# Fitting a helical minibinder to a bacterial DUF507 protein

The site on this bacterial DUF507 family protein poses a mixed chemical problem. Its helices expose leucines, isoleucines and aromatic rings, with charged side chains close by, so a binder has to cover a greasy surface while accommodating its polar neighbors. All structures and outcomes here are computed predictions, with no assay behind them.

Target sequence: MRRVSVDSLRPGMKLAKPVIKDMTTLLGEGTELTDRLIAKIKNLTIADVVIDAPREDGITKETLLRQLDLRFQDRDTEPYMALIKRLVREHIEDIHE

Starting minibinder, 81 residues: NKNFKKKNKKFIKKLVKVFKAAIAYLKKTGIASPEQLEQIEEKEEELVEELTESEDELSPDDIVDILKLAEMFNKVKSSSQ

Folding the sequences together gives this model.
């Protein structure tokens, strides 16, 4: 499960924990968010909710490796950035192989 | 899934140490503006909290969030023309 800012909510996400206000459950665990429900959540005084991730579309190993290369383009020569790039790449390979 | 939990925990520990060292480097060298440092530190704190909660199952989205923080470090160079 993953904590997500209310500004980052997307339709299709599912609540991993209930949304509670004043000891009242407004949205139950497992509720699939819609645009209407997201708008309702934004009207509450909460900063984030807990989402049950991943959903039905996972991110592939190749997509992660491509994003790694794009985000580190031109800057993988910095000492700490090269180390971070290597740590992340090794981890991606470990969990997929 | 016990193997994934162990790998995730070790990865997060190493990653946090490197990010903190990178922040200390930026502070020591004065490369980043105070505003850039504040944004980077705030994002790093948010990321560490998120990763600590999800260490049992580190998702691909968590990897992308890590990369977003690293991108903030990379942008420090581009603003120093």
């Amino acid at each position: 499960m993953r904590r997500v800012s209310v500004d980052s909510l997307r339709p299709g996400m599912k609540l991993a924990k209930p949304v509670i206000k004043d000891m009242t459950t407004l949205l139950g665990e497992g509720t699939e968010l819609t645009d209407r429900l997201i708008a309702k959540i934004k009207n509450l005084t909460i900063a984030d909710v807990v989402i049950d991730a991943p959903r039905e579309d996972g991110i592939t190993k190749e997509t992660l490796l491509r994003q790694l290369d794009l985000r580190f383009q031109d800057r993988d020569t910095e000492p700490y950035m090269a180390l971070i790039k290597r740590l992340v790449r090794e981890h991606i390979e470990d969990i997929h192989e | 899934n016990k193997n994934f939990k162990k790998k995730n925990k070790k990865f997060i520990k190493k990653l946090v140490k490197v990010f903190k060292a990178a922040i200390a480097y930026l502070k020591k060298t004065g490369i980043a503006s105070p505003e850039q440092l504040e944004q980077i530190e705030e994002k790093e704190e948010e990321l560490v909290e998120e990763l600590t909660e999800s260490e049992d199952e580190l998702s691909p989205d968590d990897i992308v969030d890590i990369l977003k923080l690293a991108e903030m470090f990379n942008k420090v160079k581009s603003s120093s023309q």

At the start, the binder's first helix lies along target Y80, L83, I84, L87 and H91, while its third covers target L64, L68, R71, F72 and M81. Every swap is in the binder, and each trial is compared with the incumbent, the best design up to that point.

## Trial 1: K14R/P60H

Binder K14, in the first helix, rests on target L87, and P60, in the third, meets target I59 and L64. Predicted binding is essentially unchanged, so the starting design stays. Arginine keeps the leucine contact, probably because it offers a similar aliphatic stem, while histidine holds target L64 but lets go of I59.

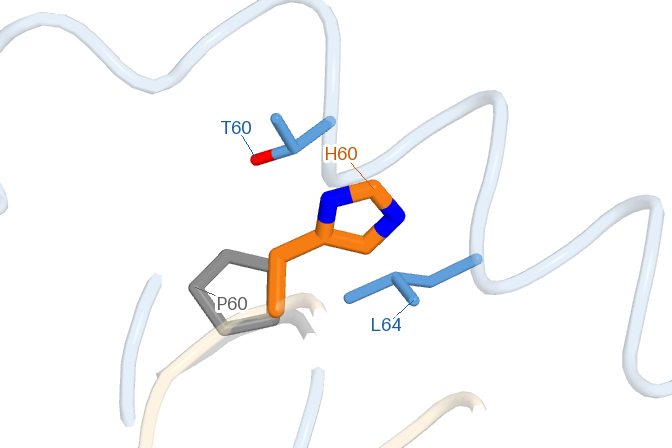
P60H near target T60 and L64, with the old side chain gray, the new one orange and target residues blue. Here and below, any dashes link polar atoms that lie close in one sampled model; some don't hold up in repeat predictions, and the text doesn't count them.

## Trial 2: N8A/E50K

Binder N8 hydrogen-bonds to target H91; E50, in the second helix, has no lasting partner on the target. The calculation rates the pair about level with the incumbent, which stays. The variant cannot be placed reliably, however, so its contacts are unknown and the apparent tolerance is uncertain.

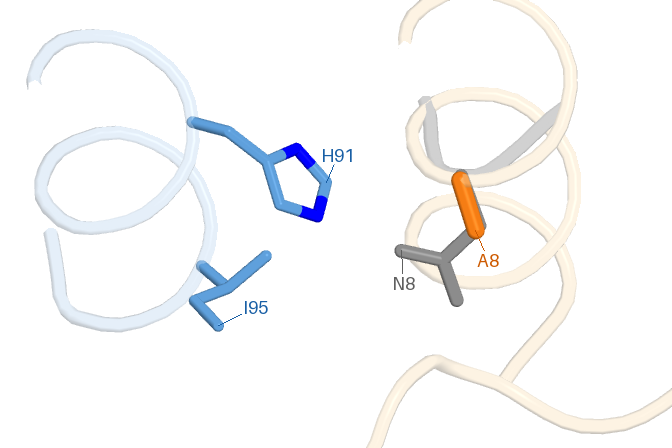
N8A, overlaid on the earlier pose, beside target H91 and I95.

## Trial 3: E50D/S54K

Neither binder E50 nor S54, in the following loop, engages the target steadily. The swaps are predicted to be tolerated, without displacing the incumbent. Both new side chains also stay clear of the target, which likely explains the indifference.

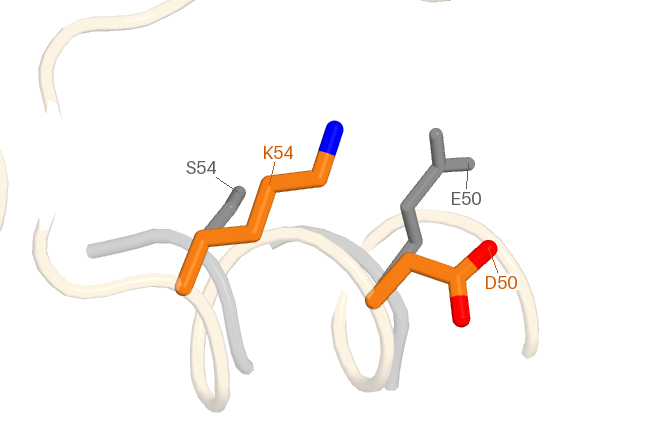
E50D and S54K, with no target residue close enough to draw.

## Trial 4: K14R/E49D

Binder K14 leans on target L87, whereas second-helix E49 lies off the interface. Again predicted binding hardly moves, and neither swap is kept. Arginine covers the same leucine and aspartate finds no partner, so the interface is much as before.

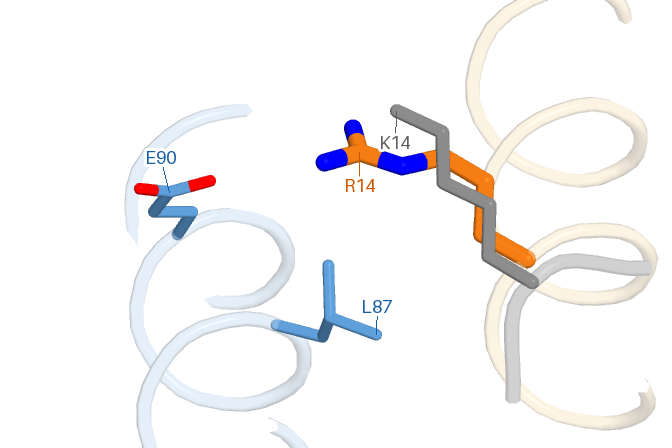
K14R with target L87 and E90.

## Trial 5: A21M/L67M/N74Q

Binder A21 touches target Y80. In the third helix, L67 sits among target Q67, L68, R71 and V88, and N74 hydrogen-bonds to the backbone of target R71 while lying against R75. This variant is predicted to bind more tightly and becomes the incumbent.

Binder M21 stays on the tyrosine. M67 gives up target V88 but reaches L64 and F72, and Q74 keeps the backbone bond while exchanging target R75 for F72 and M81. Binder L58 also settles against target H91. Longer, flexible side chains plausibly fit this hydrophobic surface more fully, though no single swap can be credited.

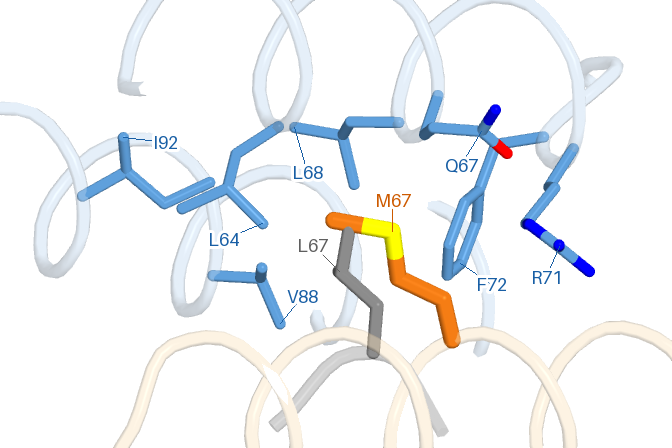
L67M among target L64, Q67, L68, R71, F72 and V88.

## Trial 6: P60H

Binder P60, in contact with target I59 and L64, now changes alone. The calculation shows no real preference, and proline stays. Histidine covers both residues, although binder M67 loses target L64 and Q74 loses target M81. One ring seems to serve about as well as the other.

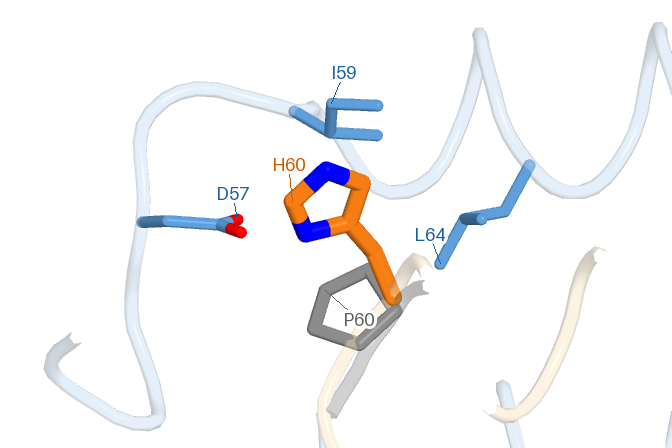
P60H beside target D57, I59 and L64.

## Trial 7: F11Y/L26M/K68R

Binder F11 nestles against target L87, V88 and H91, L26 has no steady target contact, and K68 only grazes target R71. The set is predicted to be tolerated but no better, and is dropped. Tyrosine hydrogen-bonds to the backbone of target L87 but leaves V88, and binder N8 loses its bond to target H91. M26 stays uninvolved, while R68 puts positive charge near target R71. Gains and losses may simply cancel.

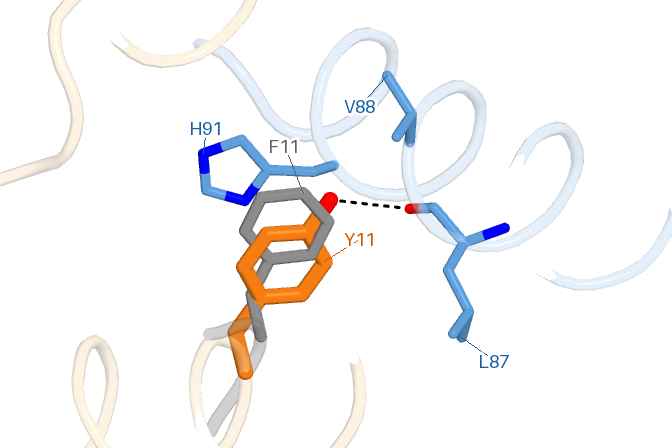
F11Y against target L87, V88 and H91.

## Trial 8: K75D/K77F

Late in the third helix, binder K75 has no regular partner and K77 just brushes target T77. Predicted binding is stronger, and both swaps are carried forward. Phenylalanine spreads over target E78, P79 and M81, and binder S78 gains a hydrogen bond to target R75, though M67 slips off target F72. D75 makes no steady contact in this model. The ring's burial is an attractive explanation, but shedding positive charge near the target's arginines could also contribute.

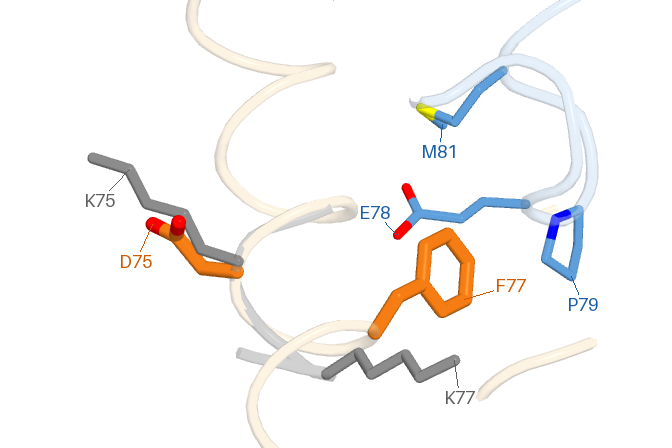
K77F and K75D, with target E78, P79 and M81.

## Trial 9: P60S/F73I

Binder P60 lies on target I59 and L64, and F73 on target M81. The pair is disfavored by the calculation and discarded. Serine keeps its neighbors and adds a hydrogen bond to the backbone of target I59; isoleucine still reaches the methionine. Binder Q74, however, loses its backbone bond to target R71. That loss, or the removal of either ring, could be responsible.

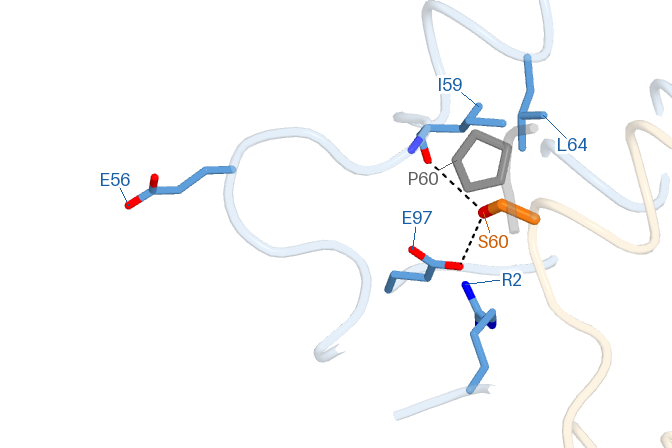
P60S near target E56, I59 and L64.

## Trial 10: A70F/F77T

Binder A70 sits against target F72, and F77 covers target E78, P79 and M81. The variant is predicted to bind far more weakly, so the incumbent holds. No dependable pose emerges. A phenyl ring may not fit where a methyl group did, and threonine is probably too short to replace F77, but the two effects cannot be separated.

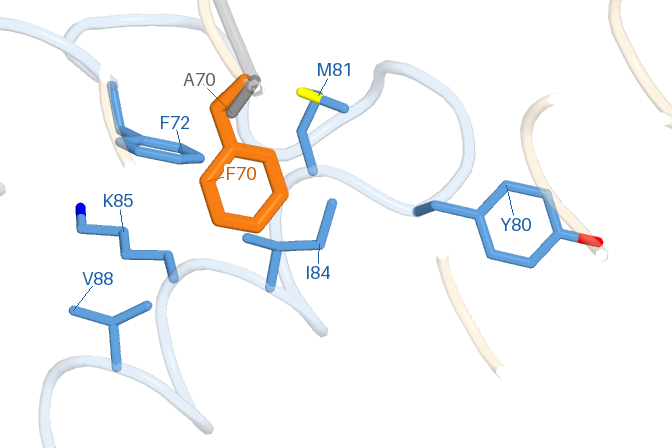
A70F, overlaid on the earlier pose, amid target F72, M81, I84, K85 and V88.

## Trial 11: D61Q

Binder D61, early in the third helix, skims target I59. Glutamine is predicted to make little difference and is not adopted. It forms no steady contact, suggesting that little depends on this position in the current pose.

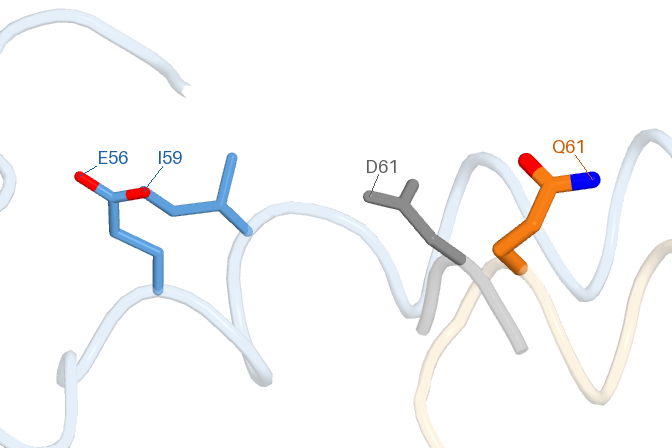
D61Q near target E56 and I59.

## Trial 12: N3R

Binder N3 lies near the start of the first helix, without a target partner. Predicted binding stays level, and the incumbent remains. Arginine finds no partner either, so its charge presumably goes unused.

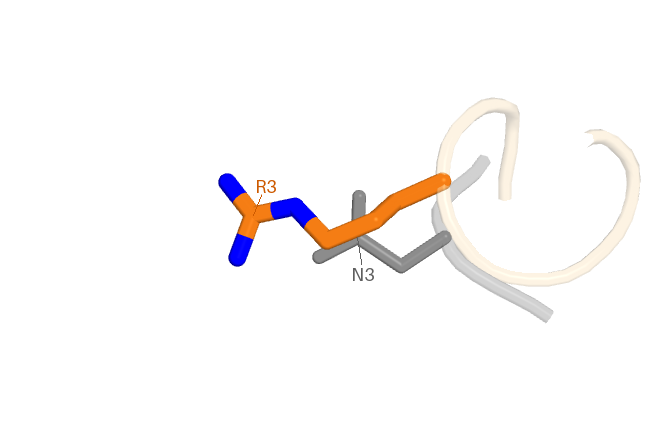
N3R, with no target residue within drawing range.

## Trial 13: V18A/K68D

Binder V18 touches target Y80, L83 and I84, while K68 is at the fringe of target R71. The calculation favors this pair, which gives the new incumbent. Aspartate forms a salt bridge with the arginine. Alanine retains only target L83, and binder N8 loses its bond to target H91. Charge complementarity is the likelier explanation, since arginine at binder position 68 came with no gain, but a benefit from the smaller alanine cannot be excluded.

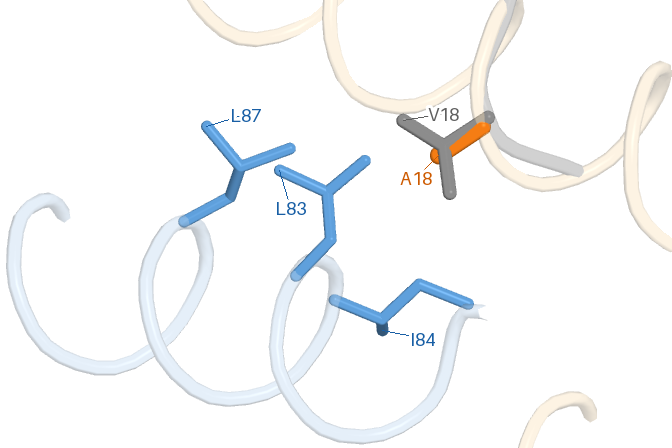
V18A facing target L83, I84 and L87.

## Trial 14: K7L/S54N/P60H

Binder K7 lightly touches target D94, S54 is off the interface, and P60 rests on target I59. Predicted binding is weaker, and the swaps are dropped. Leucine only skims target H91 and D94, asparagine stays unengaged, and histidine meets target I59 and L64. Binder N8 regains its hydrogen bond. These contacts do not explain the decline; because P60H was tolerated earlier, losing a lysine near a target aspartate is one possibility.

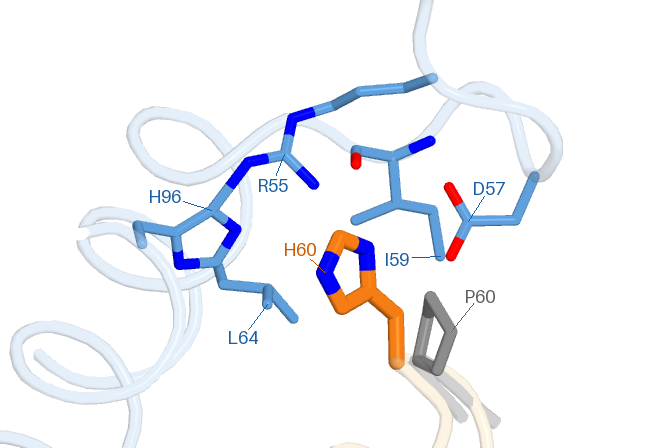
P60H with target D57, I59, L64 and H96.

## Trial 15: L58I/V64A

Binder L58, in the loop before the third helix, lies against target H91. V64 has glancing contacts with target I59, L64, Q67 and R71. Together the swaps are predicted to be severely damaging and are rejected. Isoleucine still meets the histidine, while alanine grazes only target R71. The visible change is small for such a penalty; thinner coverage at binder position 64 or a branched residue straining the loop might contribute.

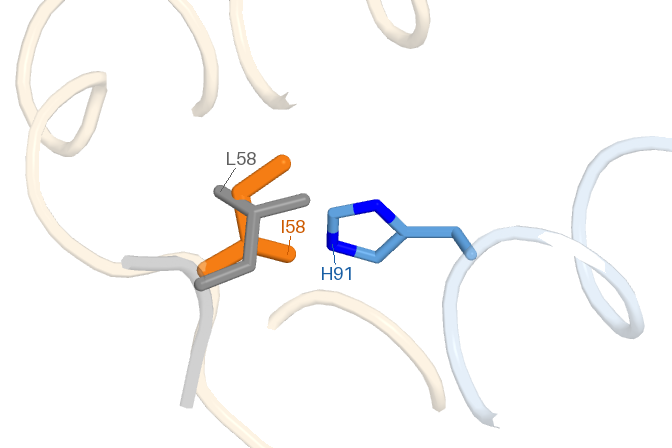
L58I next to target H91.

## Trial 16: A22D/E46K/I63V

Binder A22 touches target Y80, E46 has no steady partner, and I63 fits against target L64, H91 and I92. Predicted binding is much weaker, leaving the incumbent in place. The pose shifts: valine now meets target Q67 and L68, and binder K14, A18 and M21 lose target L87, L83 and Y80, respectively. D22 hydrogen-bonds to the tyrosine, and K46 remains free. A charge in a nonpolar patch, a shortened hydrophobic anchor, or both may unseat the binder.

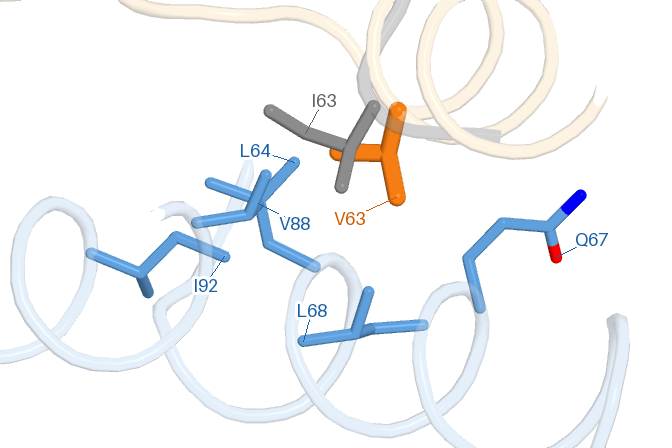
I63V among target L64, Q67, L68, V88 and I92.

## Trial 17: A70R/Q74E

Binder A70 abuts target F72, while Q74 hydrogen-bonds to the backbone of target R71 and touches R75 and M81. The calculation strongly disfavors the pair, and it is not kept. The variant has no trustworthy pose. Arginine, like phenylalanine before it, may crowd position 70, and glutamate cannot donate a hydrogen bond as glutamine can.

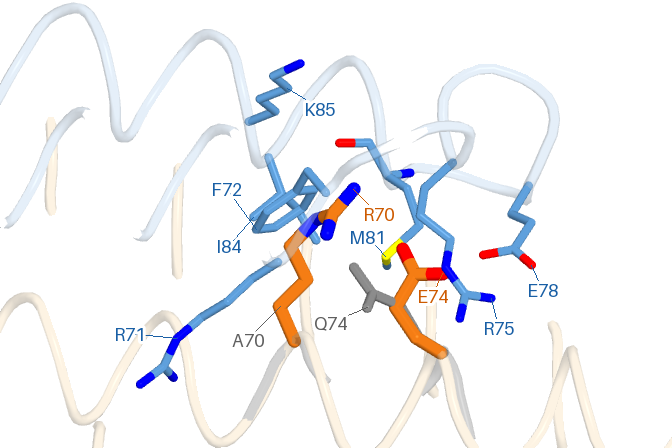
A70R and Q74E, overlaid on the earlier pose, near target R71, F72, R75 and M81.

## Trial 18: V64L

Binder V64 only just reaches target I59, L64, Q67 and R71. Leucine is predicted to be advantageous and is adopted. It makes firm contact with target L64 and Q67, and binder D61 gains a salt bridge to target R10. Here the swap stands alone, and its extra reach probably fills space that valine left open, consistent with the poor showing of the alanine-containing variant.

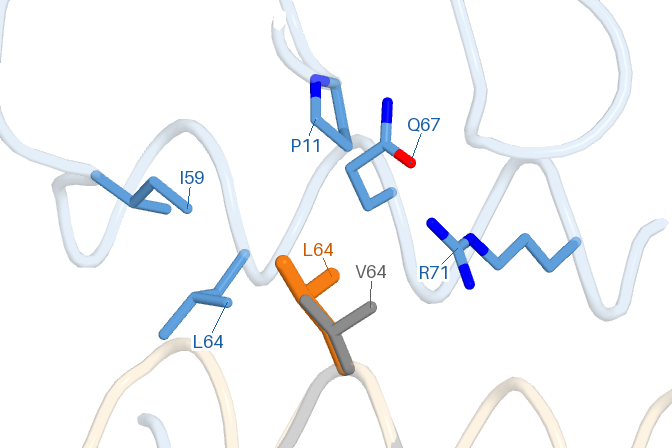
V64L with target P11, I59, L64, Q67 and R71.

## The resulting design

The best design overall carries V18A/A21M/V64L/L67M/K68D/N74Q/K75D/K77F. It is predicted to bind far more tightly than the start, with a confidently modelled interface.

Final sequence: NKNFKKKNKKFIKKLVKAFKMAIAYLKKTGIASPEQLEQIEEKEEELVEELTESEDELSPDDILDIMDLAEMFQDVFSSSQ

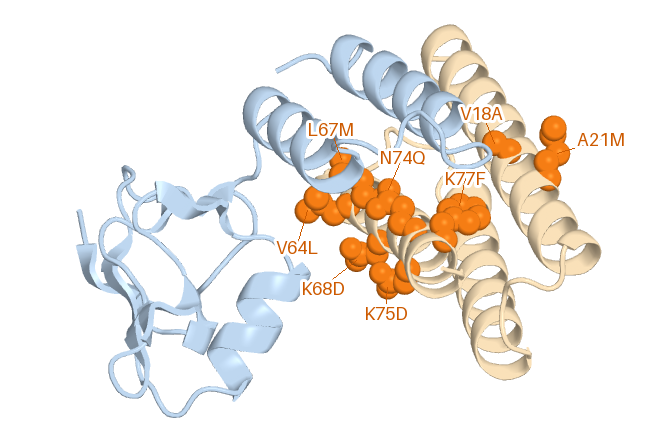
The final complex, with the target pale blue, the binder pale orange and the changed side chains as orange spheres.

## What this target wants

The predictions favor broad nonpolar coverage from two helices. On the first, binder F11 covers target L87, V88 and H91, A18 and F19 meet target L83 and I84, and M21, A22 and Y25 surround target Y80. On the third, sizeable aliphatic residues at 63, 64 and 67 cover target L64, Q67, L68 and I92, with loop residue L58 on target H91. A small residue at binder position 70 faces target F72, and aromatic rings at 73 and 77 meet target M81.

Around this core, the favored design answers arginines with acids: binder D61 pairs with target R10, D68 and E71 with target R71, and D75 with target R36, although D68 also lies near the like-charged target D35. Binder Q74 offers a neutral amide to the backbone of target R71.

The calculations argue against bulk at binder position 70, smaller side chains at 63, 64 or 77, and acids at 22 or 74, though each warning comes from combined swaps. Extra hydrogen bonds do not make up for disturbed packing in these models, and swaps confined to positions away from the interface bring no predicted gain.